Interviewer: The target is a response regulator from Herbaspirillum: MMSEGDDFSPSHRPIAVIDDDLGVRAALCNLLDSAGYRSCSFDCGEDFLVSPCLEQACCAIVDLGLARMSGFELAEQLAQLRPTLPLLLISAQVTPAQRQRALALGFPLLTKPVDADTLLVLLTATLLYGRT

The starting minibinder is: SEKAPYGLTPEELADLITILVIGNQLKLKKLKKKLKKNPGDKKIQKIIRETEDHLEAVKEKFPKAWEIIERRKNQ

Structure prediction before any mutation:
Amino acid sequence: MMSEGDDFSPSHRPIAVIDDDLGVRAALCNLLDSAGYRSCSFDCGEDFLVSPCLEQACCAIVDLGLARMSGFELAEQLAQLRPTLPLLLISAQVTPAQRQRALALGFPLLTKPVDADTLLVLLTATLLYGRT
Amino acid sequence: SEKAPYGLTPEELADLITILVIGNQLKLKKLKKKLKKNPGDKKIQKIIRETEDHLEAVKEKFPKAWEIIERRKNQ
């Protein structure tokens, strides 16, 4: 009879992390855990797209430099499948063209290695949408 | 002083969230244009409402950064 998430469900949904670098995935997931977030991680966009996390996620952190489906290609598919899913984009080297494309999509873009305070501030701003 | 998360000034916070704010404002304009062509589209209506609610929440949470972003748009 006692269950969490009756009518009110605070944002306990996971944050998806998509990056082909195991060290980056581990560092981001550890940071998210230390801040009280849950996460699911993937080394490619294709695996995220067929996972239960696609529907469960409240936000996705997406590496632009994914080897197969690129991060922007993933973002474009997510715009069709989960049009309200906010993304935070990350890249080893941020170019002006990437910044313009991220702006057009409405997603912040961070340079790796990702600063912990910067990420947590952006997550706070991004997730304000959820049931204030 | 402003209680910016992690010691960021309002200007630094504005720099950080500008893409989030401006990008969603542009998305909202495009969605409202689409809705005019299909006024009963409930999916578009929902996305518009959710986007508006989010922008209002950002404005309420970070009002000084919001003002800086809006001021920069009008320069």

Designer: Every structure and binding outcome here is a computed prediction, not a measurement.

Interviewer: What should the binder substitutions I17F and D53S together do to target engagement?

Designer: Probably make it far stronger, so this mutant becomes the baseline. On helix 1, I17 only grazes target L122 and A125, whereas F17 rests against both and V121. Position 53, on helix 2, has no lasting contact either way. Binder L13 and F62 also gain target V121 as binder L16 loses it, and binder I19 gains target A102. The ring plausibly fills out a hydrophobic patch, though the pairing prevents giving it sole credit.

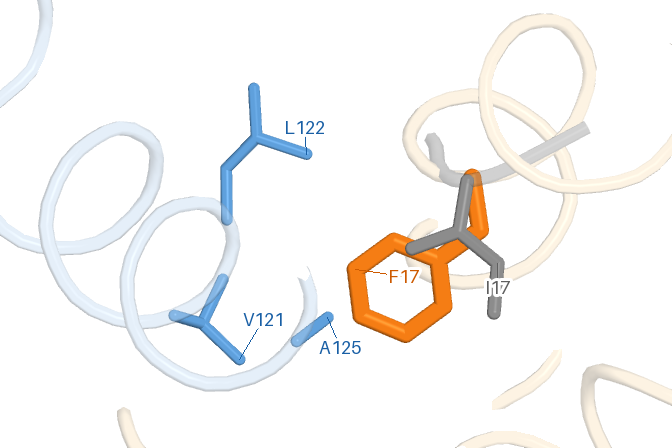
I17F, with the old side chain gray, the new one orange, and target V121, L122 and A125 blue. Only one of the repeated predictions is pictured each time, with dashes for its possible hydrogen bonds; some don't hold up in repeat predictions, and the text doesn't count them.

Interviewer: Do I19Q and H54F strengthen or weaken the complex?

Designer: They are predicted to weaken it greatly. In the baseline, binder I19 covers target A102, L103 and the G106 to P108 loop, while binder H54 hydrogen-bonds to the backbone of target A125 and T126. The mutant has no reliable pose. Glutamine is more polar and phenylalanine cannot make those bonds, so either could contribute.

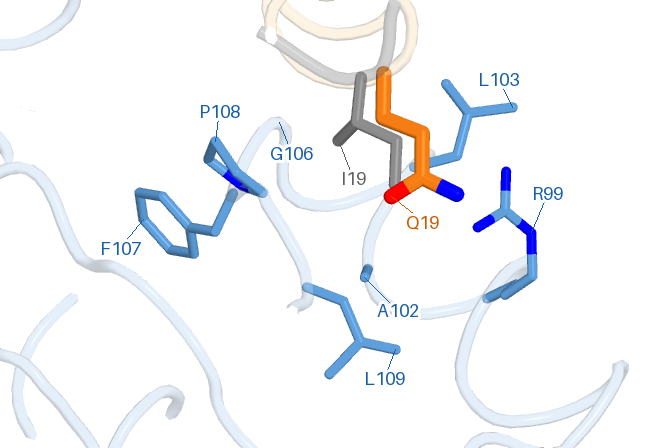
I19Q laid onto the baseline pose, near target A102, L103, F107 and P108.

Interviewer: Do Y6Q and K43M impair binding?

Designer: Yes, predicted binding is severely impaired. The binder's loop residue Y6 lies against target D117, L120 and V121, and K43 on helix 2 meets target P83. Neither replacement holds a contact, and binder L13 loses target V121. Losing the broad tyrosine ring may matter, but the two effects aren't separated.

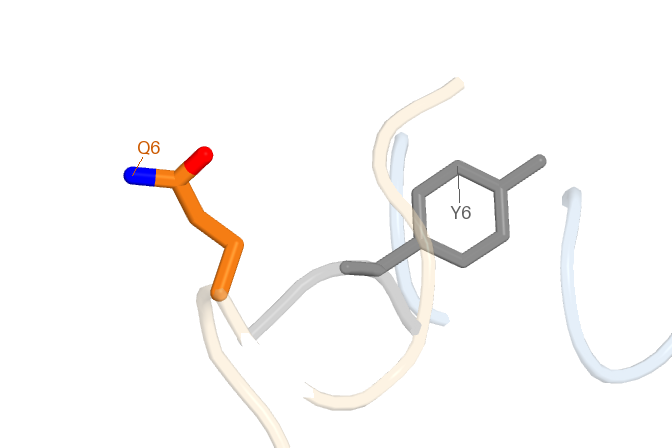
Y6Q, with the old binder laid onto the new pose and no target residue close enough to draw.

Interviewer: True or false: relative to the baseline, L16V would favor binding.

Designer: False; it is expected to disfavor binding heavily. L16 on helix 1 reaches target T118 and L122, and with valine the binder cannot be placed confidently. Valine is shorter and less suited to a helix, so being hydrophobic is apparently not enough.

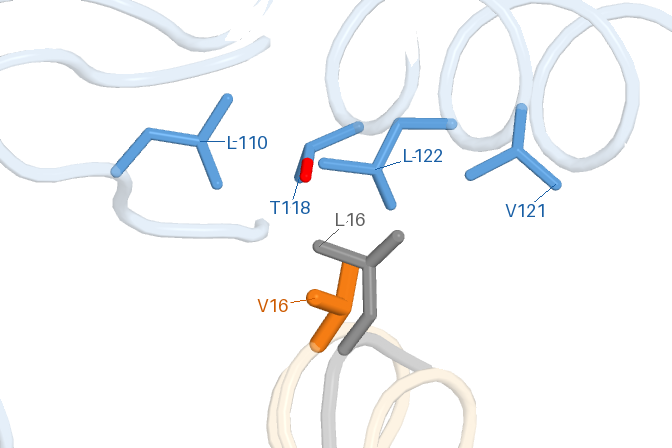
L16V beside target T118, V121 and L122.

Interviewer: What do you predict for K43R with H54Y?

Designer: Probably weaker engagement. R43 only brushes target P83. Y54 keeps the backbone hydrogen bond to target A125 and gains Y129, but loses both the bond and the packing with T126. Binder I19, L20 and F62 also lose target A102, A125 and V121, respectively. The larger side chains may shift the fit.

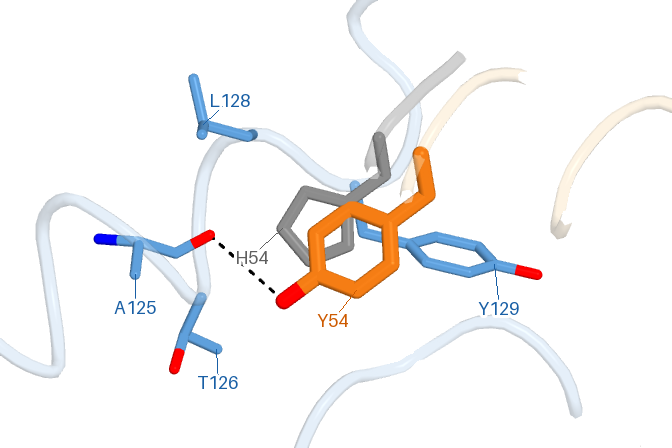
H54Y beside target A125, T126, L128 and Y129.

Interviewer: Does L20R strengthen or weaken the complex?

Designer: It weakens the modelled complex sharply. L20 on helix 1 sits against target A125, and no dependable pose emerges with arginine. A long, charged side chain is probably hard to accommodate on this nonpolar surface.

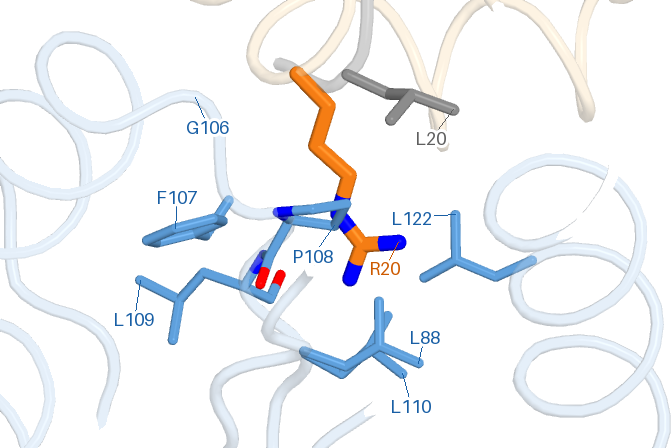
L20R laid onto the baseline pose, near target F107, P108, L110 and L122.

Interviewer: Does L8F impair binding?

Designer: No, it improves predicted binding, and joins I17F and D53S in the baseline. In the binder's loop, L8 contacts target V121, while F8 reaches D117 as well. The wider ring seems to cover more of that helix, even though binder L16 loses target L122 and binder F62 loses target V121.

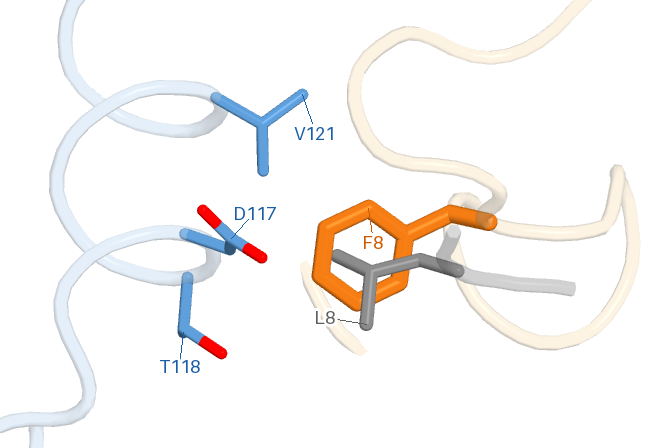
L8F beside target D117, T118 and V121.

Interviewer: True or false: I44L would favor binding over this baseline.

Designer: False; computed binding is about the same, so I44 stays. Neither side chain at this helix 2 position keeps in touch with the target, which likely explains why the conservative swap matters little.

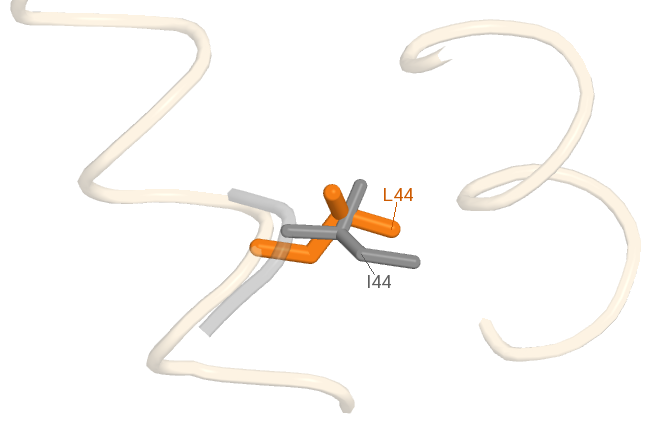
I44L, with no target residue near enough to draw.

Interviewer: How would G23I affect engagement?

Designer: It would probably be far weaker. G23 on helix 1 lies just within reach of target L103 and G106, and the mutant has no trustworthy pose. I infer that the helix passes too close to the target to leave room for a branched side chain.

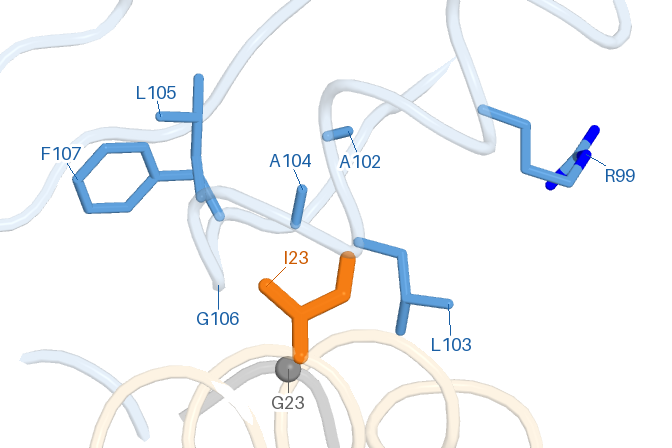
G23I laid onto the baseline pose, near target A102, L103 and G106.

Interviewer: Is the complex stronger or weaker with F62V?

Designer: Much weaker, by prediction. From a binder loop, F62 spans target A125 and L128. Valine is probably too small to bridge them, though the mutant's placement is too uncertain to show that.

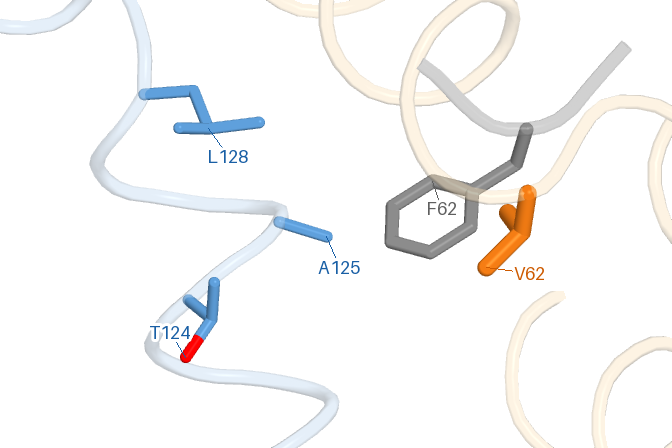
F62V beside target T124, A125 and L128.

Interviewer: Does E50A impair binding?

Designer: No; predicted binding is left essentially intact, and the baseline keeps E50. This helix 2 glutamate hydrogen-bonds to target T84 and rests against it, whereas alanine contacts target Y129. The new contact may compensate, or the hydrogen bond may be worth little in competition with water.

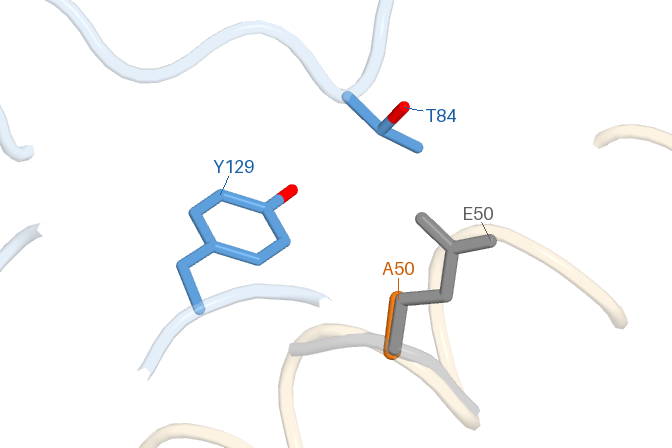
E50A beside target T84 and Y129.

Interviewer: True or false: F8I with I22Y would favor binding.

Designer: False; the pair is predicted to disfavor it strongly. Binder F8 covers target D117 and V121, and I22 on helix 1 meets target L103. The mutant yields no convincing pose. Removing the loop's ring could cost packing, and tyrosine could crowd the helix, but neither can be blamed alone.

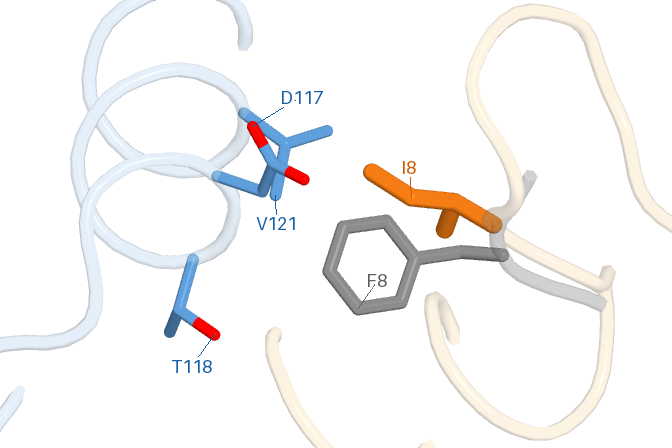
F8I laid onto the baseline pose, near target D117, T118 and V121.

Interviewer: What consequence do you expect from I19E with S53D?

Designer: Probably no real change in engagement, and neither is carried forward. Binder E19 retains target L103, F107 and P108 and adds a salt bridge to R99. It loses target G106, whose backbone also loses a hydrogen bond from binder N24. Position 53 still has no stable contact. The salt bridge may offset those losses.

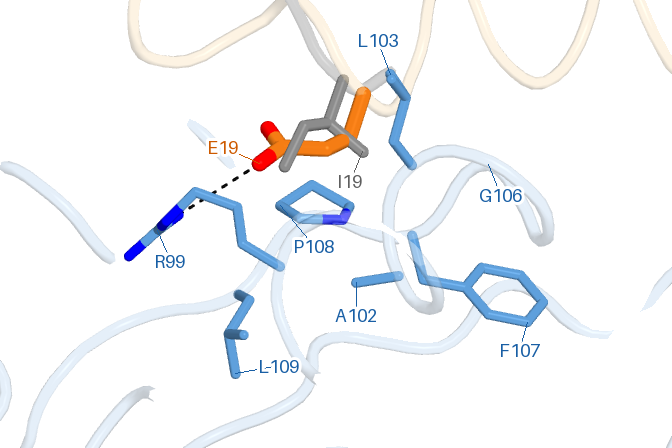
I19E beside target R99, L103, G106, F107 and P108.

Interviewer: Does S53E strengthen or weaken the complex?

Designer: It does neither appreciably in the prediction, so S53 stays. Serine has no persistent contact, and glutamate merely skims target G130, which suggests a position at the margin of the interface.

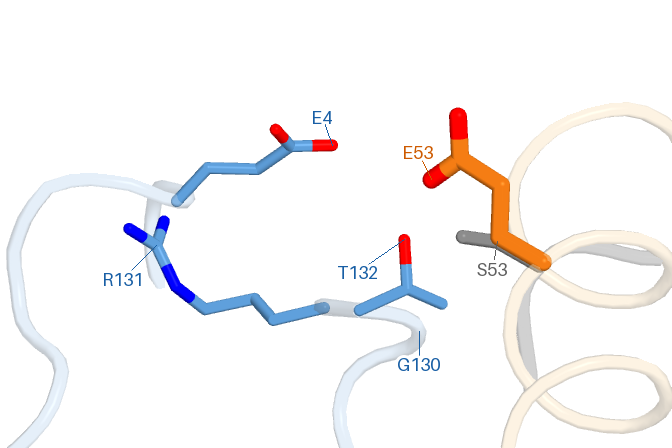
S53E near target G130, R131 and T132.

Interviewer: Does H54W impair binding?

Designer: Yes, predicted binding is impaired. Tryptophan preserves the backbone hydrogen bonds to target A125 and T126 and the contact with L128, but trades packing against T126 for Y129. Tyrosine makes that trade too, so histidine's compact shape may matter alongside its hydrogen bonding.

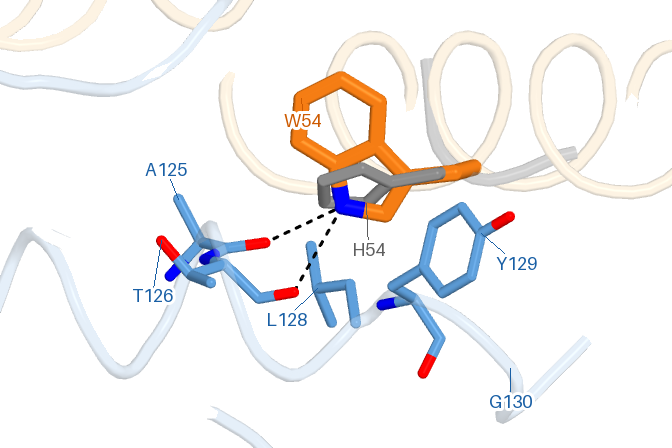
H54W beside target A125, T126, L128 and Y129.

Interviewer: True or false: Y6H would favor binding.

Designer: False; binding is expected to be far worse. Binder Y6 lies across target D117, L120 and V121, and with histidine there is no well-defined pose. The smaller, more polar ring probably covers that patch poorly, consistent with glutamine losing those contacts.

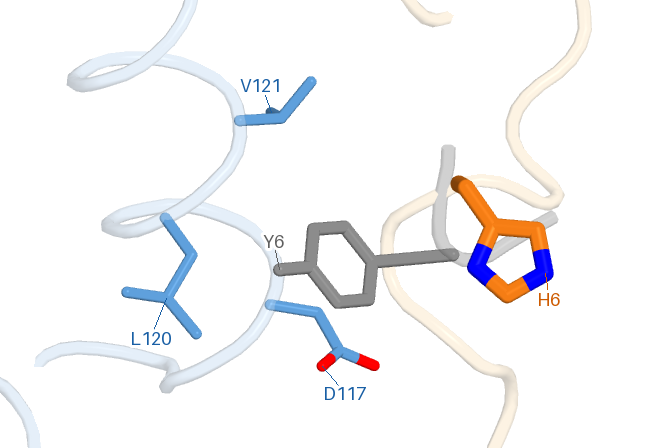
Y6H laid onto the baseline pose, near target D117, L120 and V121.

Interviewer: Which design ranks best overall?

Designer: The one carrying L8F, I17F and D53S, which has a confidently modelled interface and far better predicted binding than the start: SEKAPYGFTPEELADLFTILVIGNQLKLKKLKKKLKKNPGDKKIQKIIRETESHLEAVKEKFPKAWEIIERRKNQ

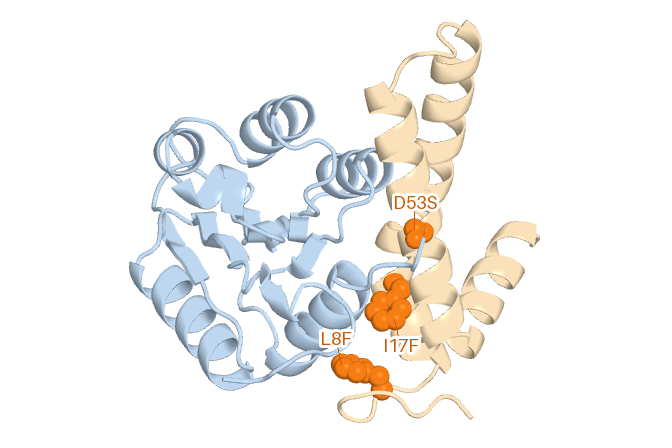
The whole final complex, with the target pale blue, the binder pale orange, and side chains that differ from the start as orange spheres.

Interviewer: What does this target want from a binder?

Designer: The predictions favor broad hydrophobic coverage of the target helix from D117 to T126. On the binder, that means aromatic rings at Y6, F8, F17 and F62, with leucines at 16 and 20. Histidine is preferred at 54, where it both packs and bonds to the target backbone. Facing target L103 and the following loop, they favor keeping binder G23 tiny and I19 and I22 in place, although the isoleucines change only in pairs, and glutamate at 19 is tolerated alongside S53D. Binder positions 44, 50 and 53 accept the replacements tried.

The predictions argue against smaller side chains at binder positions 6, 16 and 62, arginine at 20, bulk at 23, and larger rings at 54.